Improving a nanobody against ribosomal protein S16

The target was the 30S ribosomal protein S16 from Fokinia, and the binder was a nanobody. All structures and outcomes here were computed rather than measured, with binding changes reflecting how a predictive model judged each variant's interface.

Target sequence: MSLKIRLARTRGKPFRIVAADVRAPRDGKFKYNLGYYNPVLNCEPSDKFKIDLEKAEFLISQGAQVSKRVAKLMSLCTEKNIIKR

Starting nanobody: QVQLVESGGGSVQAGGSLRLSCAASGSPISTYINAWFRQAPGKGREGVAVIIGVAFSFDAVKGRFTISQDNAKNTLYLQMNSLKPEDTAMYYCAAESFSPDGFSFNNPNYYNYWGQGTQVTVSS

Residues are numbered sequentially along each chain, not by an antibody scheme. In the starting design, CDR2 residues I52, V54, F56 and F58 covered a largely helical target surface comprising L53, E57, I60, S61 and M74. Nearby, binder D59 hydrogen-bonded to target S61 and Q62, and framework K62 formed a salt bridge with target E57. From CDR3, F98 rested on target A71 and S75, F105 lay against target I60 and V66, and F103 made a backbone hydrogen bond with V66. Each trial edited the best binder so far, called the template.

Trial 1. The binder bearing G53Q was predicted to underperform the template. This CDR2 glycine had only grazed target M74 and S75, and the variant could not be placed reliably. Glutamine may have needed more room than was available, or disfavored a backbone shape that glycine allowed.

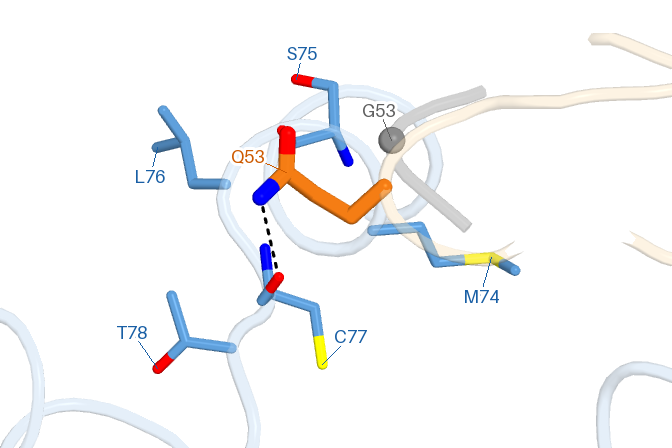
G53Q near target M74, S75 and C77, with the old residue in gray, the new one in orange and target residues in blue. Each close-up shows one of several predicted models, with close polar atoms joined by dashes; a bond that most other predictions lack is treated as absent in the text.

Trial 2. Computationally, the binder carrying D101Y bound less well than the template. The CDR3 aspartate had sat loosely beside target K4, S67 and K68, and with tyrosine the binding pose became uncertain. A negative charge plausibly suited those lysines even without close contact.

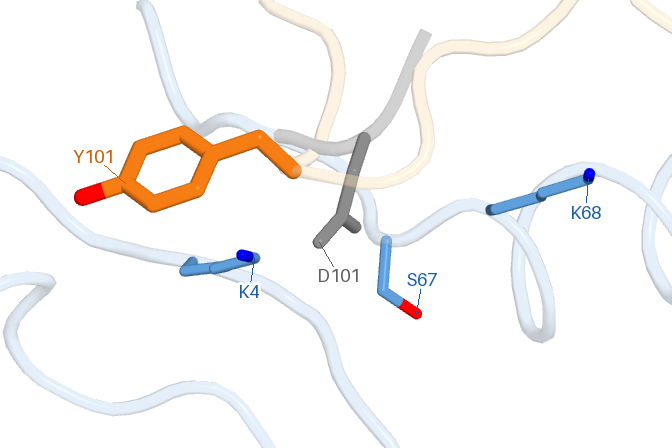
D101Y beside target K4, S67 and K68.

Trial 3. Set against the template, the F58D variant was predicted to bind more weakly. The CDR2 phenylalanine had covered target I60 and S61, whereas aspartate gave no dependable pose. A charged group was probably a poor partner for the nonpolar I60, especially near the target's acidic E57.

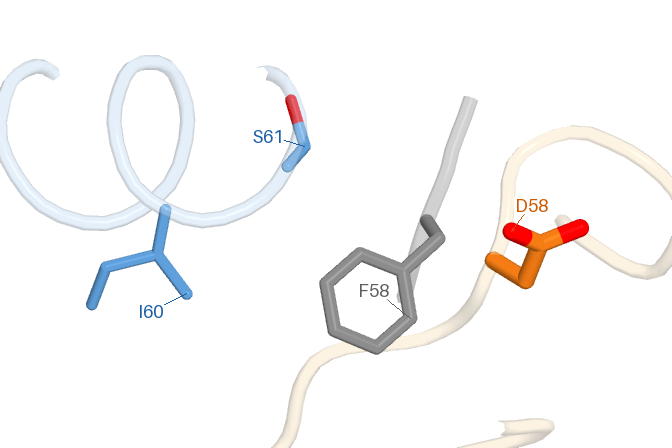
F58D with target I60 and S61.

Trial 4. There was reason to expect that S104Y made binding neither stronger nor weaker. The CDR3 serine had skimmed target G63, A64 and Q65, while tyrosine lay against Q65 and hydrogen-bonded to it. These added contacts brought no evident benefit, so the template kept its serine.

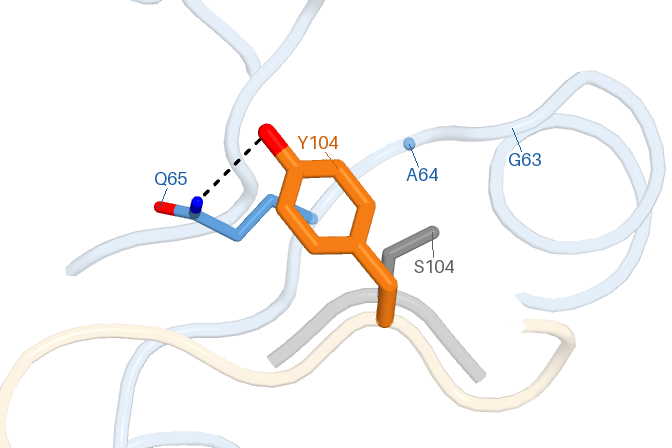
S104Y alongside target G63, A64 and Q65.

Trial 5. D101F was expected to lower affinity for the target. Like tyrosine, phenylalanine replaced the aspartate near target K4, S67 and K68 and left the pose unresolved. Tyrosine's hydroxyl was therefore unlikely to have been the problem. Lost charge or added bulk could explain both results.

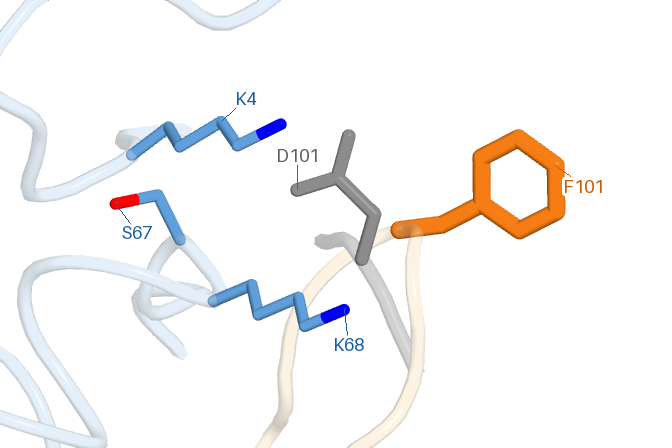
D101F near target K4, S67 and K68.

Trial 6. The P100Y+N106R variant bound far better in the prediction and became the template. Both edits lay in CDR3. Y100 only brushed target K68, as proline had. R106, replacing an asparagine that hovered near target residues 60 to 63, leaned on S61 and hydrogen-bonded to its backbone. Binder D101 also settled against target S67, and binder G102 gained a backbone hydrogen bond with target V66. Arginine's reach and a reshaped loop may both have helped, but their contributions could not be separated.

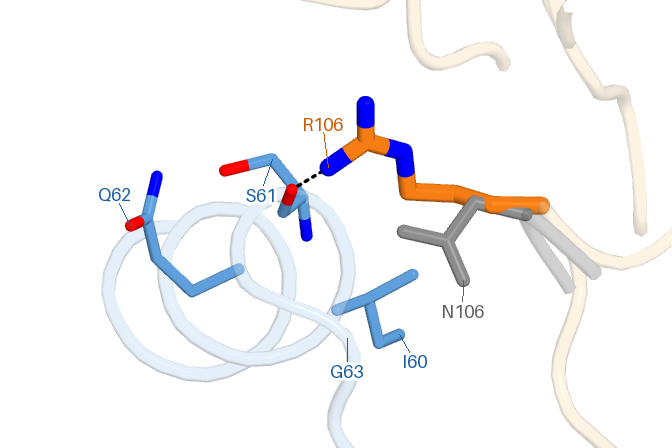
The N106R edit with target I60, S61, Q62 and G63.

Trial 7. The binder bearing I52G was predicted to fall far short of the template. The CDR2 isoleucine had nestled against target A71, M74 and S75, while glycine kept only a faint contact with S75. Binder F56 also lost its hold on target L53 and M74, suggesting that I52 both filled space and supported the surrounding loop.

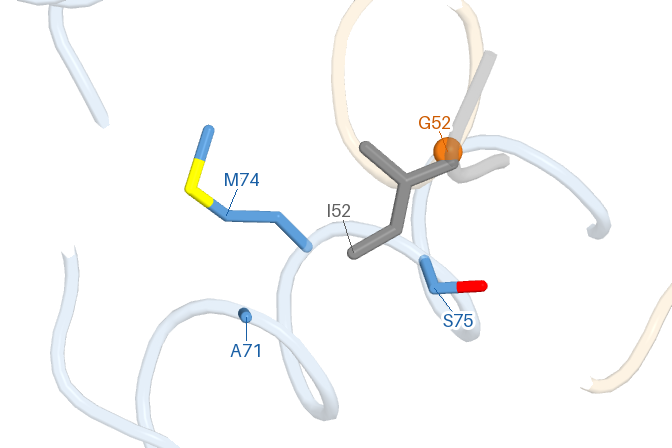
I52G facing target A71, M74 and S75.

Trial 8. Computationally, the binder carrying F58L bound better than the template, and it took over that role. Phenylalanine had by now been resting only on target S61, whereas leucine reached E57, I60 and S61. Binder A55 gained contact with target C77, although binder I52 left target A71, binder V54 left target L53, and the salt bridge from binder K62 to target E57 disappeared. Leucine, nonpolar like phenylalanine but smaller, may have fitted the helix more snugly.

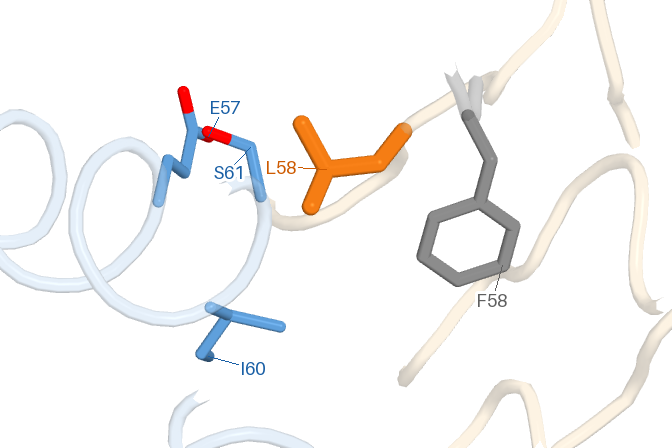
F58L with target E57, I60 and S61, with the old binder laid onto the new pose.

Trial 9. Relative to the template, the F56G variant was predicted to bind far more weakly. This CDR2 ring had spanned target L53, E57, I60 and M74, and without it no reliable pose emerged. It probably anchored the interface by burying that mostly hydrophobic patch.

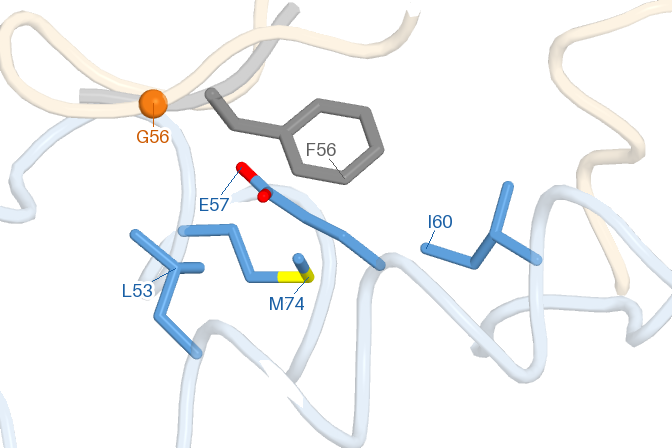
F56G at the patch formed by target L53, E57, I60 and M74.

Trial 10. There was reason to expect that F98N made binding much weaker. The CDR3 phenylalanine had lain across target A71, K72 and S75. Asparagine instead met target K68 and hydrogen-bonded to its backbone, which apparently could not make up for losing a broad nonpolar contact along the helix.

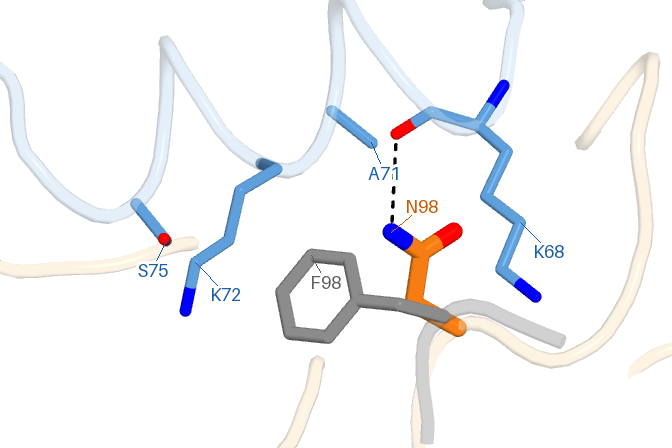
F98N with target K68, A71, K72 and S75.

Trial 11. Y100N was expected to lower affinity. Tyrosine had made only glancing contact with target S67 and K68, and asparagine still grazed K68. Binder F103 gained contact with target A71, but binder G102 lost its backbone bond with target V66. Tyrosine may thus have acted indirectly, by influencing the shape of CDR3.

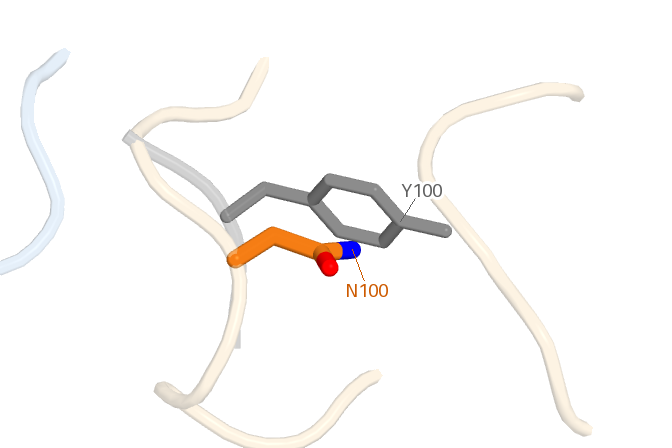
Y100N, with no target residue close enough to be drawn.

Trial 12. The F103M variant bound better in the prediction and became the template. Methionine preserved this CDR3 position's backbone hydrogen bond with target V66. Elsewhere, binder V54 gained contact with target T78 and binder F105 with V66, while binder D101 lost a salt bridge with target K4. The flexible side chain may have let the loops settle, though its own contacts did not explain the gain.

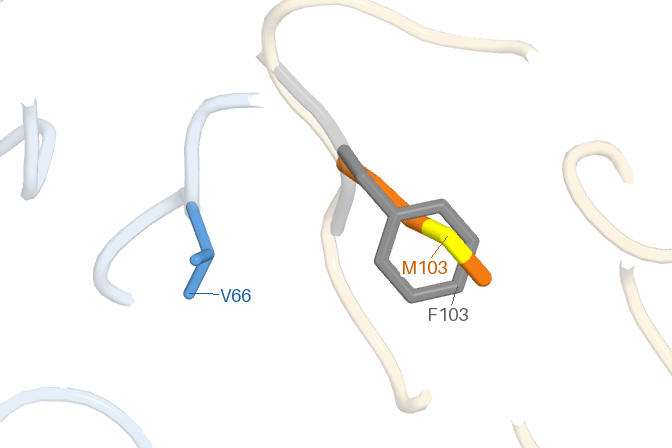
F103M next to target V66.

Trial 13. The binder bearing L58F+S99N was predicted to underperform the template by a wide margin. Phenylalanine retained only target I60 from leucine's contacts with E57, I60 and S61. In CDR3, N99 hydrogen-bonded through its backbone to target K68, which serine had merely skirted. Binder D101 and G102 rearranged their contacts, binder A55 left target C77, and binder F98 left target K72. The result agreed with the earlier preference for leucine, but S99N may have shared responsibility.

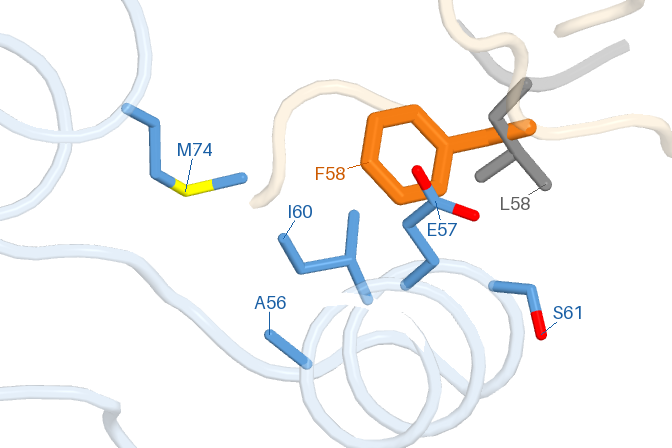
The L58F edit with target E57, I60, S61 and M74.

Trial 14. Computationally, the binder carrying F56G+G102S bound less well than the template. G56 kept no lasting contact where the ring had covered target L53, E57, I60 and M74. S102 hydrogen-bonded to target Q65 in place of glycine's backbone bond with V66. Binder R106 gained contact with target S61, binder F98 left target S75, and binder D101 shifted its bonds. Since F56G alone had been harmful in an earlier template, it probably contributed here, leaving the effect of G102S unclear.

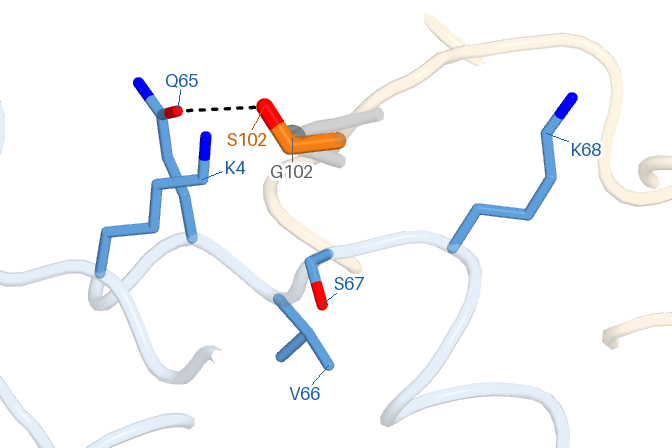
The G102S edit among target K4, Q65, V66, S67 and K68.

Trial 15. Compared with the template, the Y110V variant was predicted to bind more weakly. The CDR3 tyrosine had lightly touched target Q65, and valine made no persistent contact. Binder V54 lost target T78, while binder D101 exchanged a backbone bond to target K4 for a salt bridge and moved against S67 and K68. These mixed changes offered no clear explanation, though the ring may have helped support the loop.

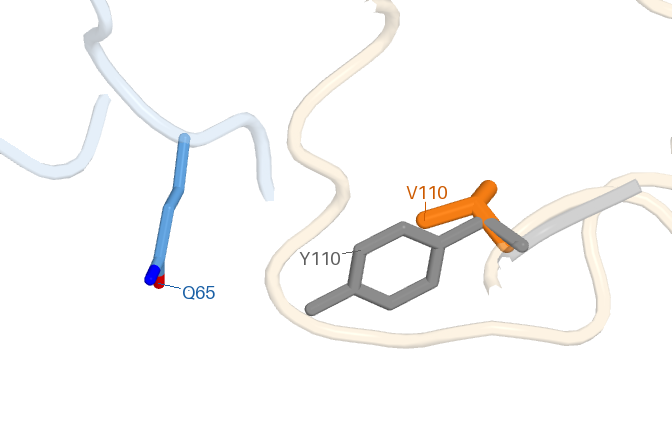
Y110V near target Q65.

Trial 16. There was reason to expect that Y100T+F105I made binding much weaker. T100 stayed marginal beside target K68, while I105 kept the ring's contact with target I60 but not V66. Binder D101 and G102 gained polar contacts, yet binder V54, A55 and L58 lost target T78, C77 and I60, respectively. Shrinking the aromatic residues may have unsettled both loops, but neither edit could be singled out.

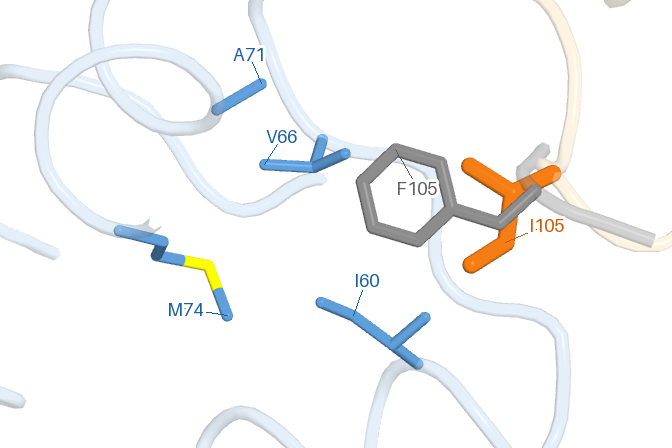
The F105I edit with target I60, V66, A71 and M74.

The best design overall came from trial 12 and carried F58L+P100Y+F103M+N106R. It was predicted to bind far better than the starting nanobody, with a confidently modelled interface.

Final sequence: QVQLVESGGGSVQAGGSLRLSCAASGSPISTYINAWFRQAPGKGREGVAVIIGVAFSLDAVKGRFTISQDNAKNTLYLQMNSLKPEDTAMYYCAAESFSYDGMSFRNPNYYNYWGQGTQVTVSS

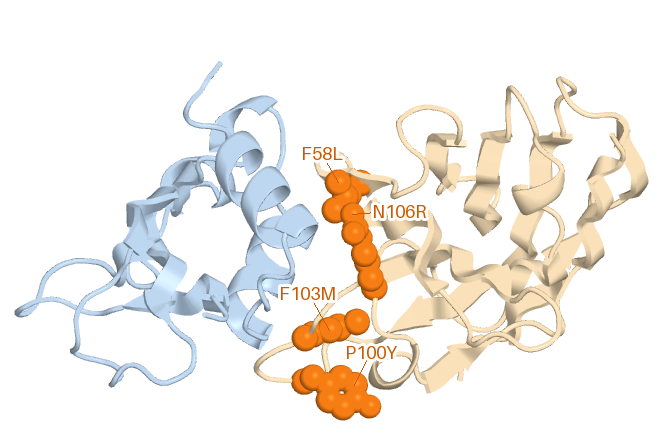
The whole final complex, with the target in pale blue, the binder in pale orange and side chains that differ from the start as orange spheres.

Against this target, the predictions favor nonpolar coverage of the helices. In the binder, that means a branched side chain like I52 against target M74 and S75, an aromatic F56 over target L53, E57, I60 and M74, and an aromatic F98 along target A71, K72 and S75. At binder position 58, beside target I60 and S61, they favor leucine over phenylalanine and disfavor aspartate.

At the target loop around V66, the predictions favor backbone hydrogen bonds from binder G102 and M103, with F105 close by, although edits at 102 and 105 were never tested alone. They also favor keeping binder G53, D101, Y100 and Y110. R106 came with the large predicted gain, but its own role remains unsettled. The edits to avoid are those that strip away the hydrophobic anchors, put glutamine at 53, or place an aromatic ring at 101 beside the target's lysines. An extra hydrogen bond or salt bridge was not in itself a sign of better predicted binding.